The starting design was a 91-residue minibinder against a bacterial HicA family toxin from a type II toxin-antitoxin system.

Target: MPWSQLPRISGREAIGSLERLGFRIDRQNGSHVFLERVRAVDQIDRCSVPRHDELALGTLAAGILRPANVTLEEFKDNL

Starting design: MSEEEALVRADVEELKEALRELEALVEGNPEARETIEFFLFNVENADAKEYVDYFLRIAYDLEEMAREAGNERAVRAARRAIRILERIRRR

All structures here were computed, and every statement about binding comes from a prediction, not a measurement.

The binder met the toxin through helices 2 and 3 and their connecting loop. On helix 2, Phe38 lay against target His32, Ser48, Pro50, Thr59 and Gly63, while Asn42 hydrogen-bonded to target Ser48. On helix 3, Tyr51 and Tyr54 covered the target's strands around Arg46, Arg57 and Ile58 flanked target Pro67, and Asp61 formed a salt bridge with target Arg66. This design served as the first lead.

## Round 1

With p.Ala46Glu and p.Glu50Ala, the design was expected to be a weaker binder. Loop residue Ala46 had rested on target Phe34, and Glu50 had made a backbone hydrogen bond to target Arg46 while sitting near the like charge of Asp26. The variant could not be placed reliably. A carboxylate beside an aromatic face may have been unfavorable, but neither substitution was isolated.

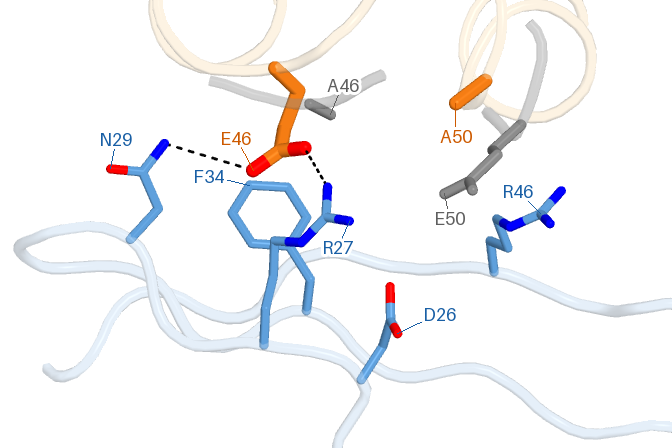
The substitutions p.Ala46Glu and p.Glu50Ala (old side chains gray, new orange) near target Asp26, Phe34 and Arg46 (blue). These views use one predicted model apiece and draw its polar contacts as dashes; only those that persist from model to model count as bonds in the text.

## Round 2

Combining p.Phe38Glu and p.Arg57Val was expected to give a much weaker binder. Phe38 had filled a largely uncharged pocket, and Arg57 had hydrogen-bonded to the backbone of target Pro67. No dependable binding mode emerged. Burying a charge in that pocket would plausibly be costly, though valine's lack of a side-chain donor may also have mattered.

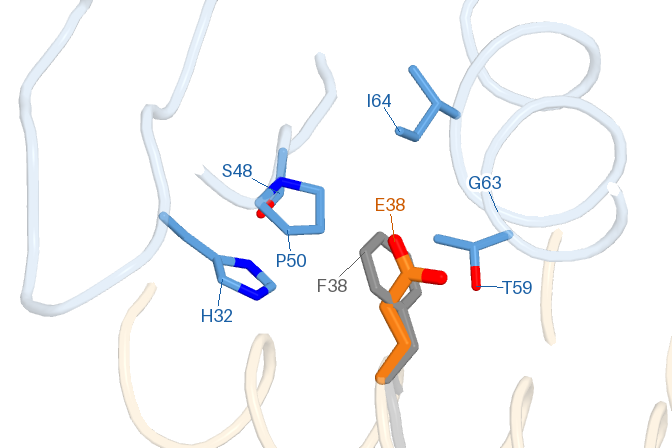
The p.Phe38Glu variant laid onto the earlier pose, with target His32, Pro50 and Thr59.

## Round 3

The p.Phe41Gln and p.Asn42Arg variant was expected to be a weaker binder. Phe41 had leaned on target His32, and Asn42 had bonded to target Ser48. The new complex was too uncertain to read, so the lost ring and the long arginine both remained possible causes.

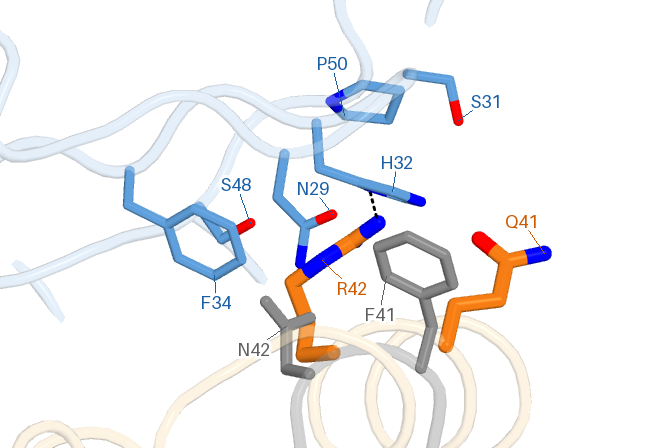
The substitutions p.Phe41Gln and p.Asn42Arg beside target His32, Phe34 and Ser48.

## Round 4

After p.Tyr51Phe and p.Tyr54Gly, a much weaker binder was expected. Tyr51 had hydrogen-bonded to target Asp26, while Tyr54 had spanned target Arg46, Cys47 and Pro67 and bonded to the Ser48 and Gly63 backbone. The variant's placement was unresolved. Glycine removes a whole side chain and destabilizes helices, making it the likelier, though unproven, cause.

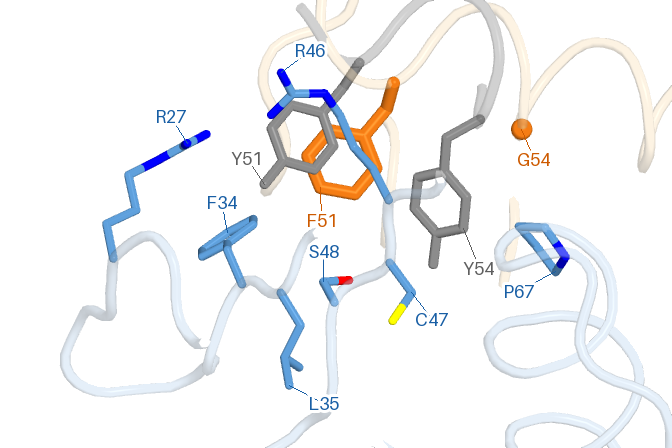
The substitutions p.Tyr51Phe and p.Tyr54Gly with target Phe34, Arg46, Cys47 and Pro67.

## Round 5

Pairing p.Asn42Ser with p.Ala46Val was expected to yield a weaker binder. The original residues had met target Ser48 and Phe34, respectively. Serine may have offered too little surface, or valine may have crowded the loop, but no trustworthy model was available to decide.

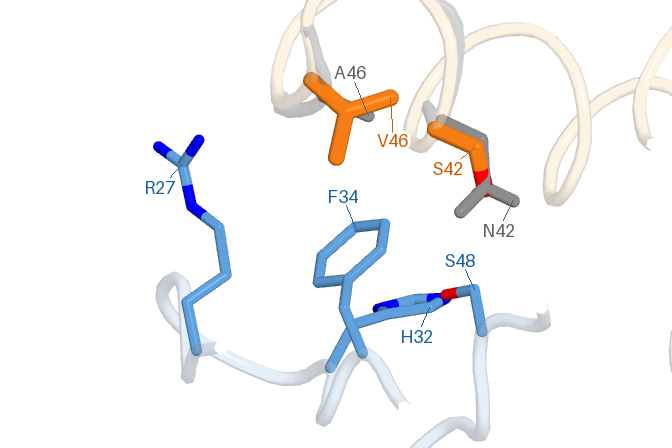
The substitutions p.Asn42Ser and p.Ala46Val near target Phe34 and Ser48.

## Round 6

The substitutions p.Glu50Tyr and p.Arg57Gln left expected binding about the same. Tyr50 removed the like-charge pairing with target Asp26 and hydrogen-bonded to target Glu36 and Arg46. Gln57 still touched target Pro67 but lost the backbone bond, and binder Asn45 lost a bond to target Asn29. Gains and losses may have cancelled, and the lead stayed unchanged.

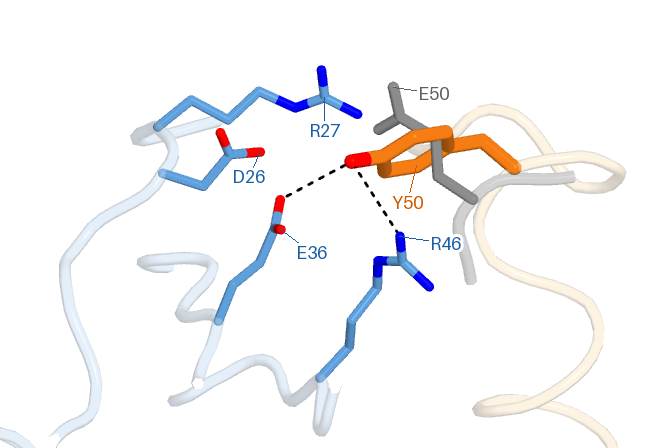
The substitution p.Glu50Tyr among target Asp26, Glu36 and Arg46.

## Round 7

With p.Thr35Val alone, the design was expected to be a much stronger binder, and it became the current lead. Thr35, on helix 2, had made no consistent target contact, whereas Val35 settled against target Gly58. Binder Glu31 also reached target Trp3, although Asn45 lost a bond to target Asn29. Exchanging a hydroxyl for a methyl probably suited the exposed helix surface at a glycine, but so small a contact only partly explained the gain.

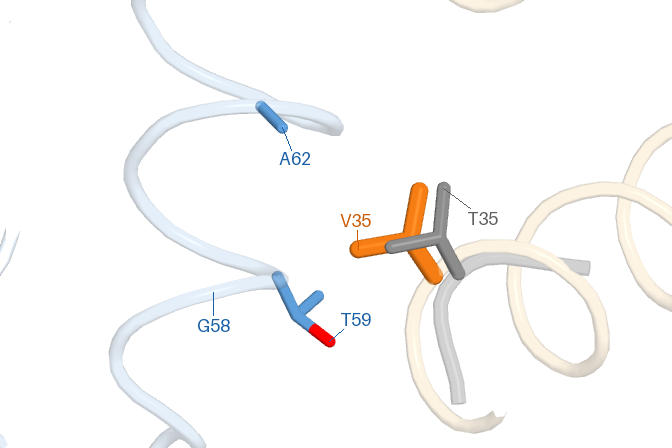
The substitution p.Thr35Val facing target Gly58, Thr59 and Ala62.

## Round 8

A weaker binder was expected from p.Tyr51Gln. Tyr51 had lain against target Phe34 and Arg46 and bonded to Asp26, while Gln51 only grazed target Arg27 and Arg46. Neighboring binder residues Glu50 and Tyr54 also lost some packing. A flexible amide apparently could not replace the broad ring over these strands.

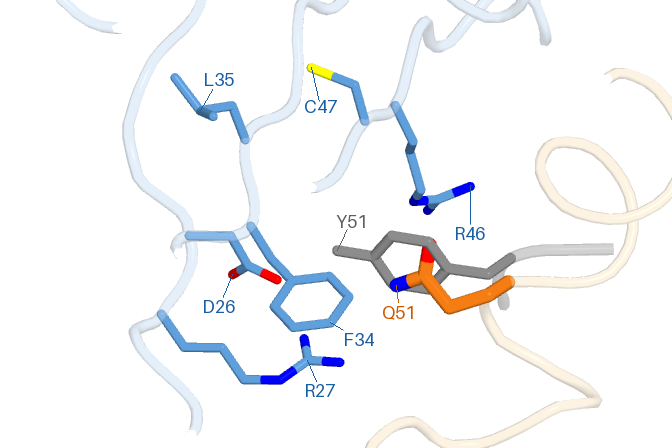
The substitution p.Tyr51Gln with target Asp26, Arg27, Phe34 and Arg46.

## Round 9

Together, p.Glu34Asp and p.Asn42Thr were expected to make a stronger binder, and both joined Val35 in the current lead. Asp34, like the glutamate before it, only brushed target Ala56 and Thr59. Thr42 traded asparagine's hydrogen bond for close contact with target Phe34 and Ser48, and binder Asn45 also reached that ring. Threonine's methyl offered a plausible explanation, but neither substitution was tested alone.

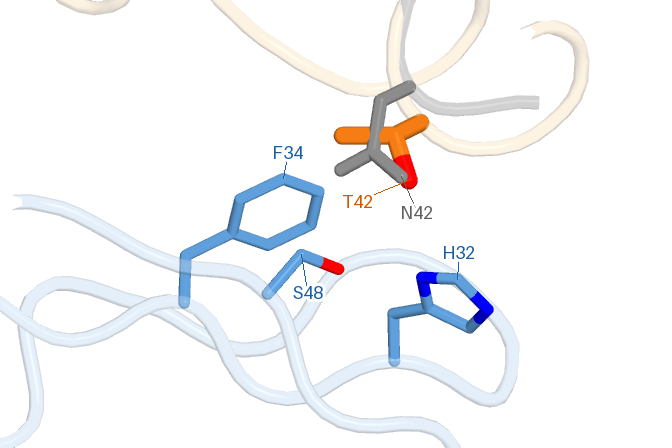
The substitution p.Asn42Thr beside target His32, Phe34 and Ser48.

## Round 10

The design carrying p.Phe38His and p.Thr42Leu was expected to be a much weaker binder. His38 bonded to the target Gly63 backbone but lost phenylalanine's contacts with His32, Ser48 and Ile64. Leu42 kept target Phe34 and lost Ser48. With both positions off that serine, the bulkier leucine may have disturbed their shared fit.

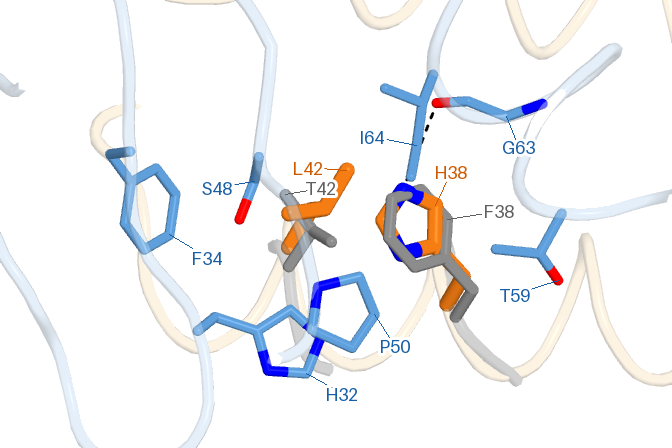
The substitutions p.Phe38His and p.Thr42Leu around target His32, Phe34, Ser48 and Gly63.

## Round 11

On its own, p.Phe38His was expected to give a comparable binder, and it was not adopted. His38 retained most of phenylalanine's pocket contacts and hydrogen-bonded to target His32 and the Gly63 backbone. Binder Thr42 gained a bond to target Ser48, while Tyr51 lost its bond to target Asp26. The pocket evidently accepted a polar ring, which implicated Leu42 in round 10, at least alongside His38.

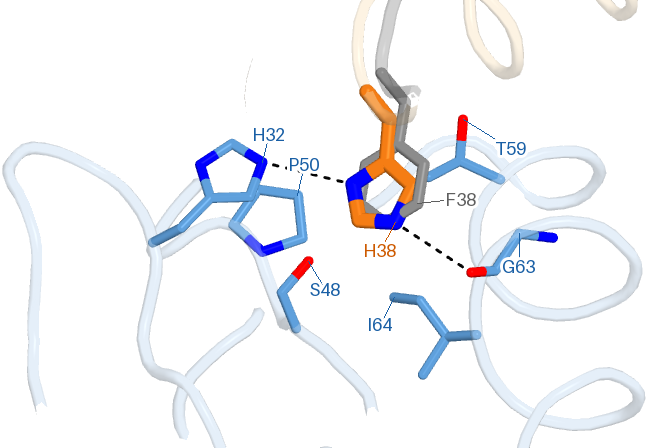
The substitution p.Phe38His among target His32, Ser48, Pro50 and Gly63.

## Round 12

Expected binding was again essentially unchanged with p.Phe38His and p.Ala46Gly, so the lead stood. His38 made the same hydrogen bonds as in round 11 and kept contact with target Ile64. Gly46 only skimmed target Arg27 and Phe34, where alanine had rested on the ring. The alanine methyl therefore seemed dispensable in this setting.

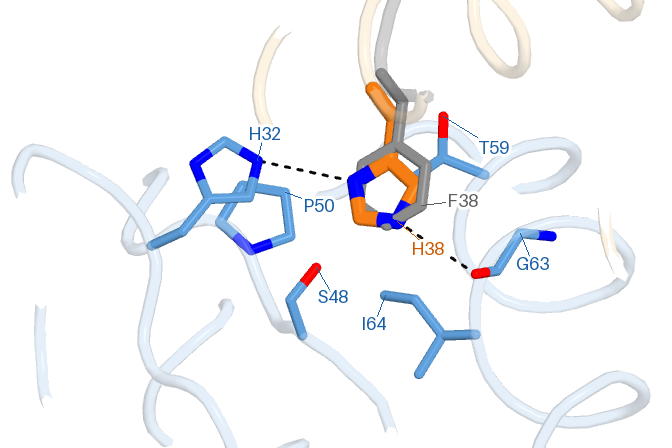
The substitution p.Phe38His with target His32, Thr59, Gly63 and Ile64.

## Round 13

Introducing p.Tyr51Pro and p.Asp61Val was expected to produce a much weaker binder. Pro51 kept only a faint touch on target Arg46, giving up Phe34 and Asp26. Val61 contacted target Ala62, Arg66 and Pro67 but could not form aspartate's salt bridge. The lost ring echoed round 8, though the lost charge or proline's strain on helix 3 could have contributed.

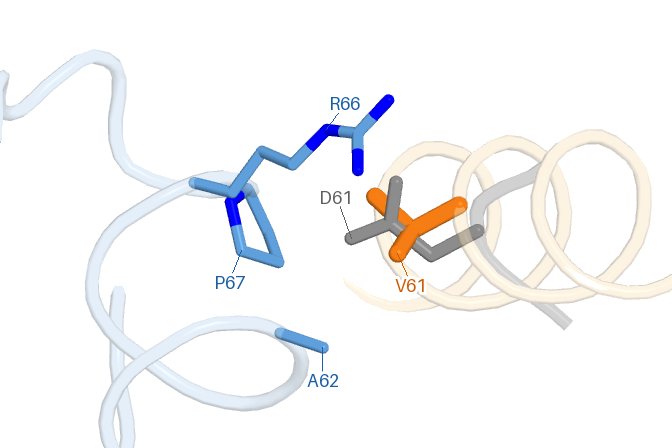
The substitution p.Asp61Val against target Ala62, Arg66 and Pro67.

## Round 14

The pair p.Asp34Glu and p.Tyr54Phe was expected to be a weaker binder than the current lead. Glu34 moved closer to target Ala56. Phe54 preserved the ring contacts with target Arg46, Cys47 and Pro67 but lost both hydrogen bonds to the Ser48 and Gly63 backbone. Leaving those backbone groups without the hydroxyl probably hurt, although reversing the round 9 change at binder position 34 might also have counted.

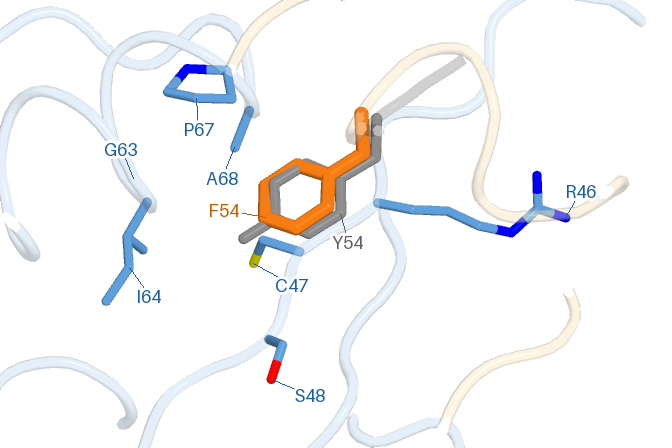
The substitution p.Tyr54Phe with target Cys47, Ser48, Gly63 and Pro67.

## Round 15

With p.Arg57Leu and p.Ile58Val, a much weaker binder was expected. Both original residues had touched target Pro67, and Ile58 had also reached Gly63. The variant found no convincing position on the toxin. Shortening Ile58 may have opened a gap, and leucine offered no polar group, but their effects could not be separated.

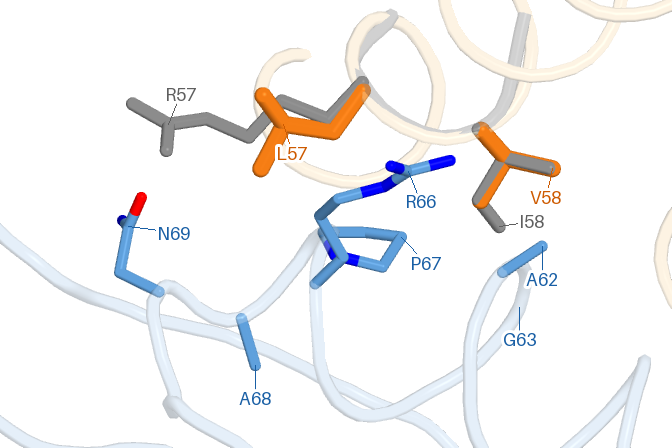
The p.Arg57Leu and p.Ile58Val variant laid onto the earlier pose, near target Gly63, Arg66 and Pro67.

## Round 16

The combination of p.Val35Thr and p.Tyr54Asp was expected to be a much weaker binder. Val35 had by then been only lightly touching target Gly58, Thr59 and Ala62, while Tyr54 had kept its ring contacts and backbone bonds. The variant's docking was uncertain. It undid the favorable round 7 substitution and replaced a central ring with a short acid, and both probably contributed.

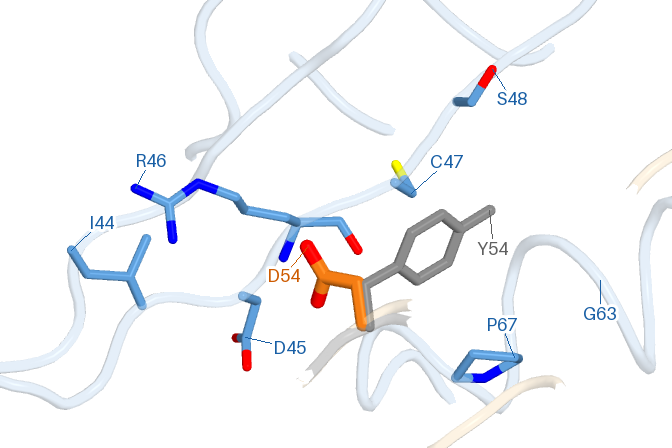
The p.Tyr54Asp variant laid onto the earlier pose, with target Arg46, Cys47, Ser48 and Pro67.

## Round 17

Combining p.Phe38His and p.Arg57Asn was expected to give a stronger binder, and both entered the current lead. His38 again bonded to target His32 and the Gly63 backbone. Asn57 hydrogen-bonded to the backbone of target Pro67, a residue that Arg57 had merely rested against in the preceding lead. Binder Asp34 and Thr42 gained bonds to target Thr59 and Ser48, while Tyr51 lost its bond to target Asp26.

Since His38 alone had been neutral, Asn57 appeared to make the difference in this background. Its short amide may have held the backbone bond more readily than a flexible arginine.

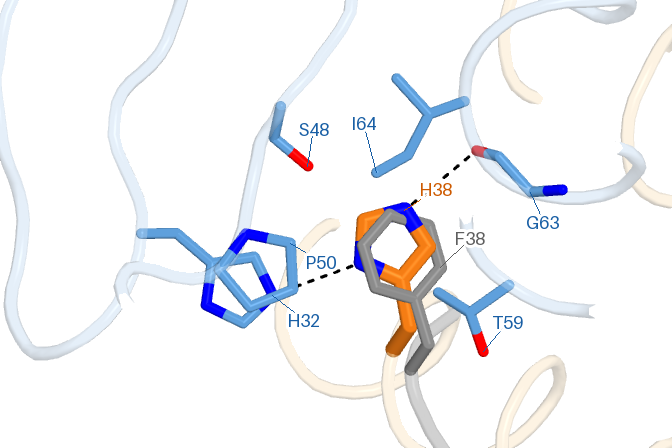
The substitution p.Phe38His among target His32, Ser48, Thr59 and Gly63.

## Round 18

After p.Ala10Gly and p.Glu23Lys, the design was expected to be a similar binder, and neither was kept. Both positions lay on helix 1, without lasting target contacts before or after. Binder Asp34 lost its bond to target Thr59, suggesting that this bond mattered little.

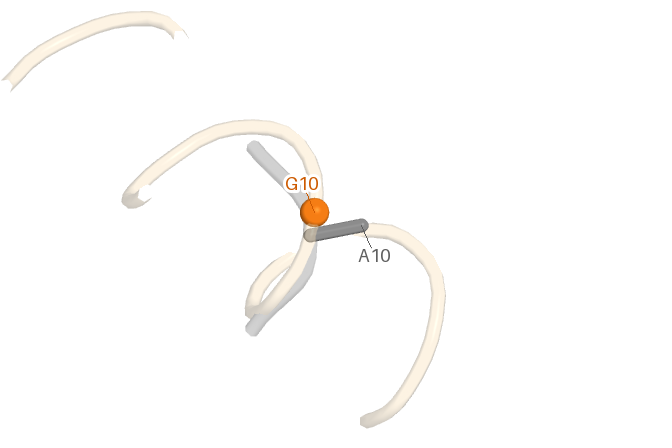
The substitution p.Ala10Gly, with no target residue close enough to draw.

## Round 19

The loop substitutions p.Ala46Thr and p.Asp47Leu were expected to make a weaker binder. Thr46 still met target Phe34, but Leu47 lost aspartate's slight contact with target Arg27. Further off, binder His38 and Asp34 lost their bonds to target His32 and Thr59. An altered loop may have shifted helix 2, though the local contacts explained little.

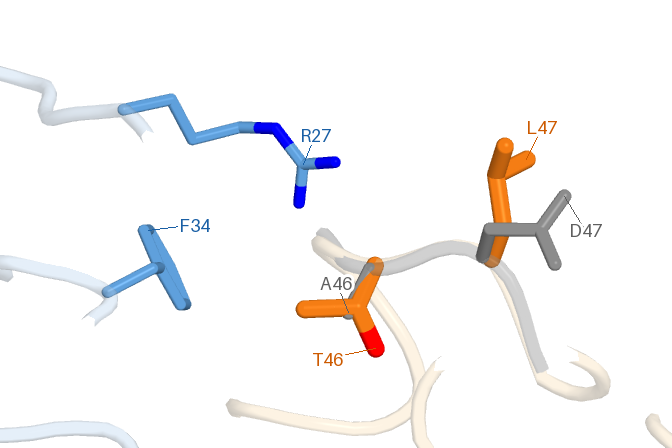
The substitutions p.Ala46Thr and p.Asp47Leu near target Arg27 and Phe34.

## The final design

The round 17 lead was the best overall, carrying p.Glu34Asp, p.Thr35Val, p.Phe38His, p.Asn42Thr and p.Arg57Asn. It had a confidently modelled interface and was expected to be a much stronger binder than the start.

Final design: MSEEEALVRADVEELKEALRELEALVEGNPEARDVIEHFLFTVENADAKEYVDYFLNIAYDLEEMAREAGNERAVRAARRAIRILERIRRR

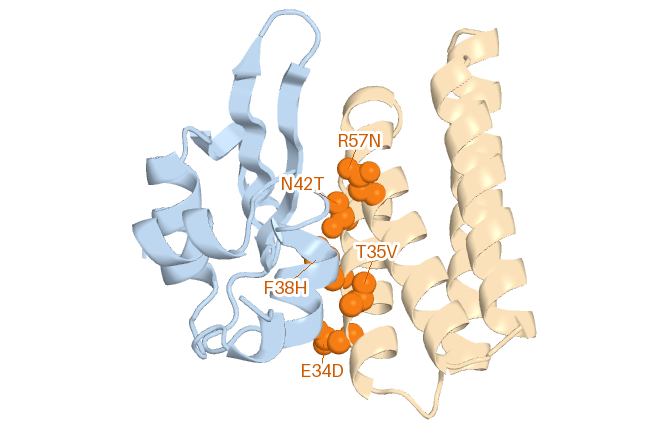
The final complex, with the target pale blue, the binder pale orange and the side chains that differ from the start as orange spheres.

## What the target wanted

On binder helix 2, the predictions favored valine at position 35, near target Gly58, and a ring at 38, either phenylalanine or histidine, in the pocket by target Pro50. They favored compact threonine at 42, between target Phe34 and Ser48, in company with Asp34. Phe41 and Asn45 remained against target His32 and Asn29, respectively.

On helix 3, they favored tyrosines at 51 and 54. The ring seemed to matter more than the hydroxyl at 51, whereas 54 appeared to use both. Around target Pro67 and Arg66, the preferred arrangement was asparagine at 57, isoleucine at 58 and an acidic residue at 61.

The clearest choices to avoid were glutamine at 51 and, alongside His38, leucine at 42. Evidence from paired substitutions also argued against an acid at 38, any of the tested replacements for Tyr54, aliphatic residues at 57, and anything larger than alanine at loop position 46.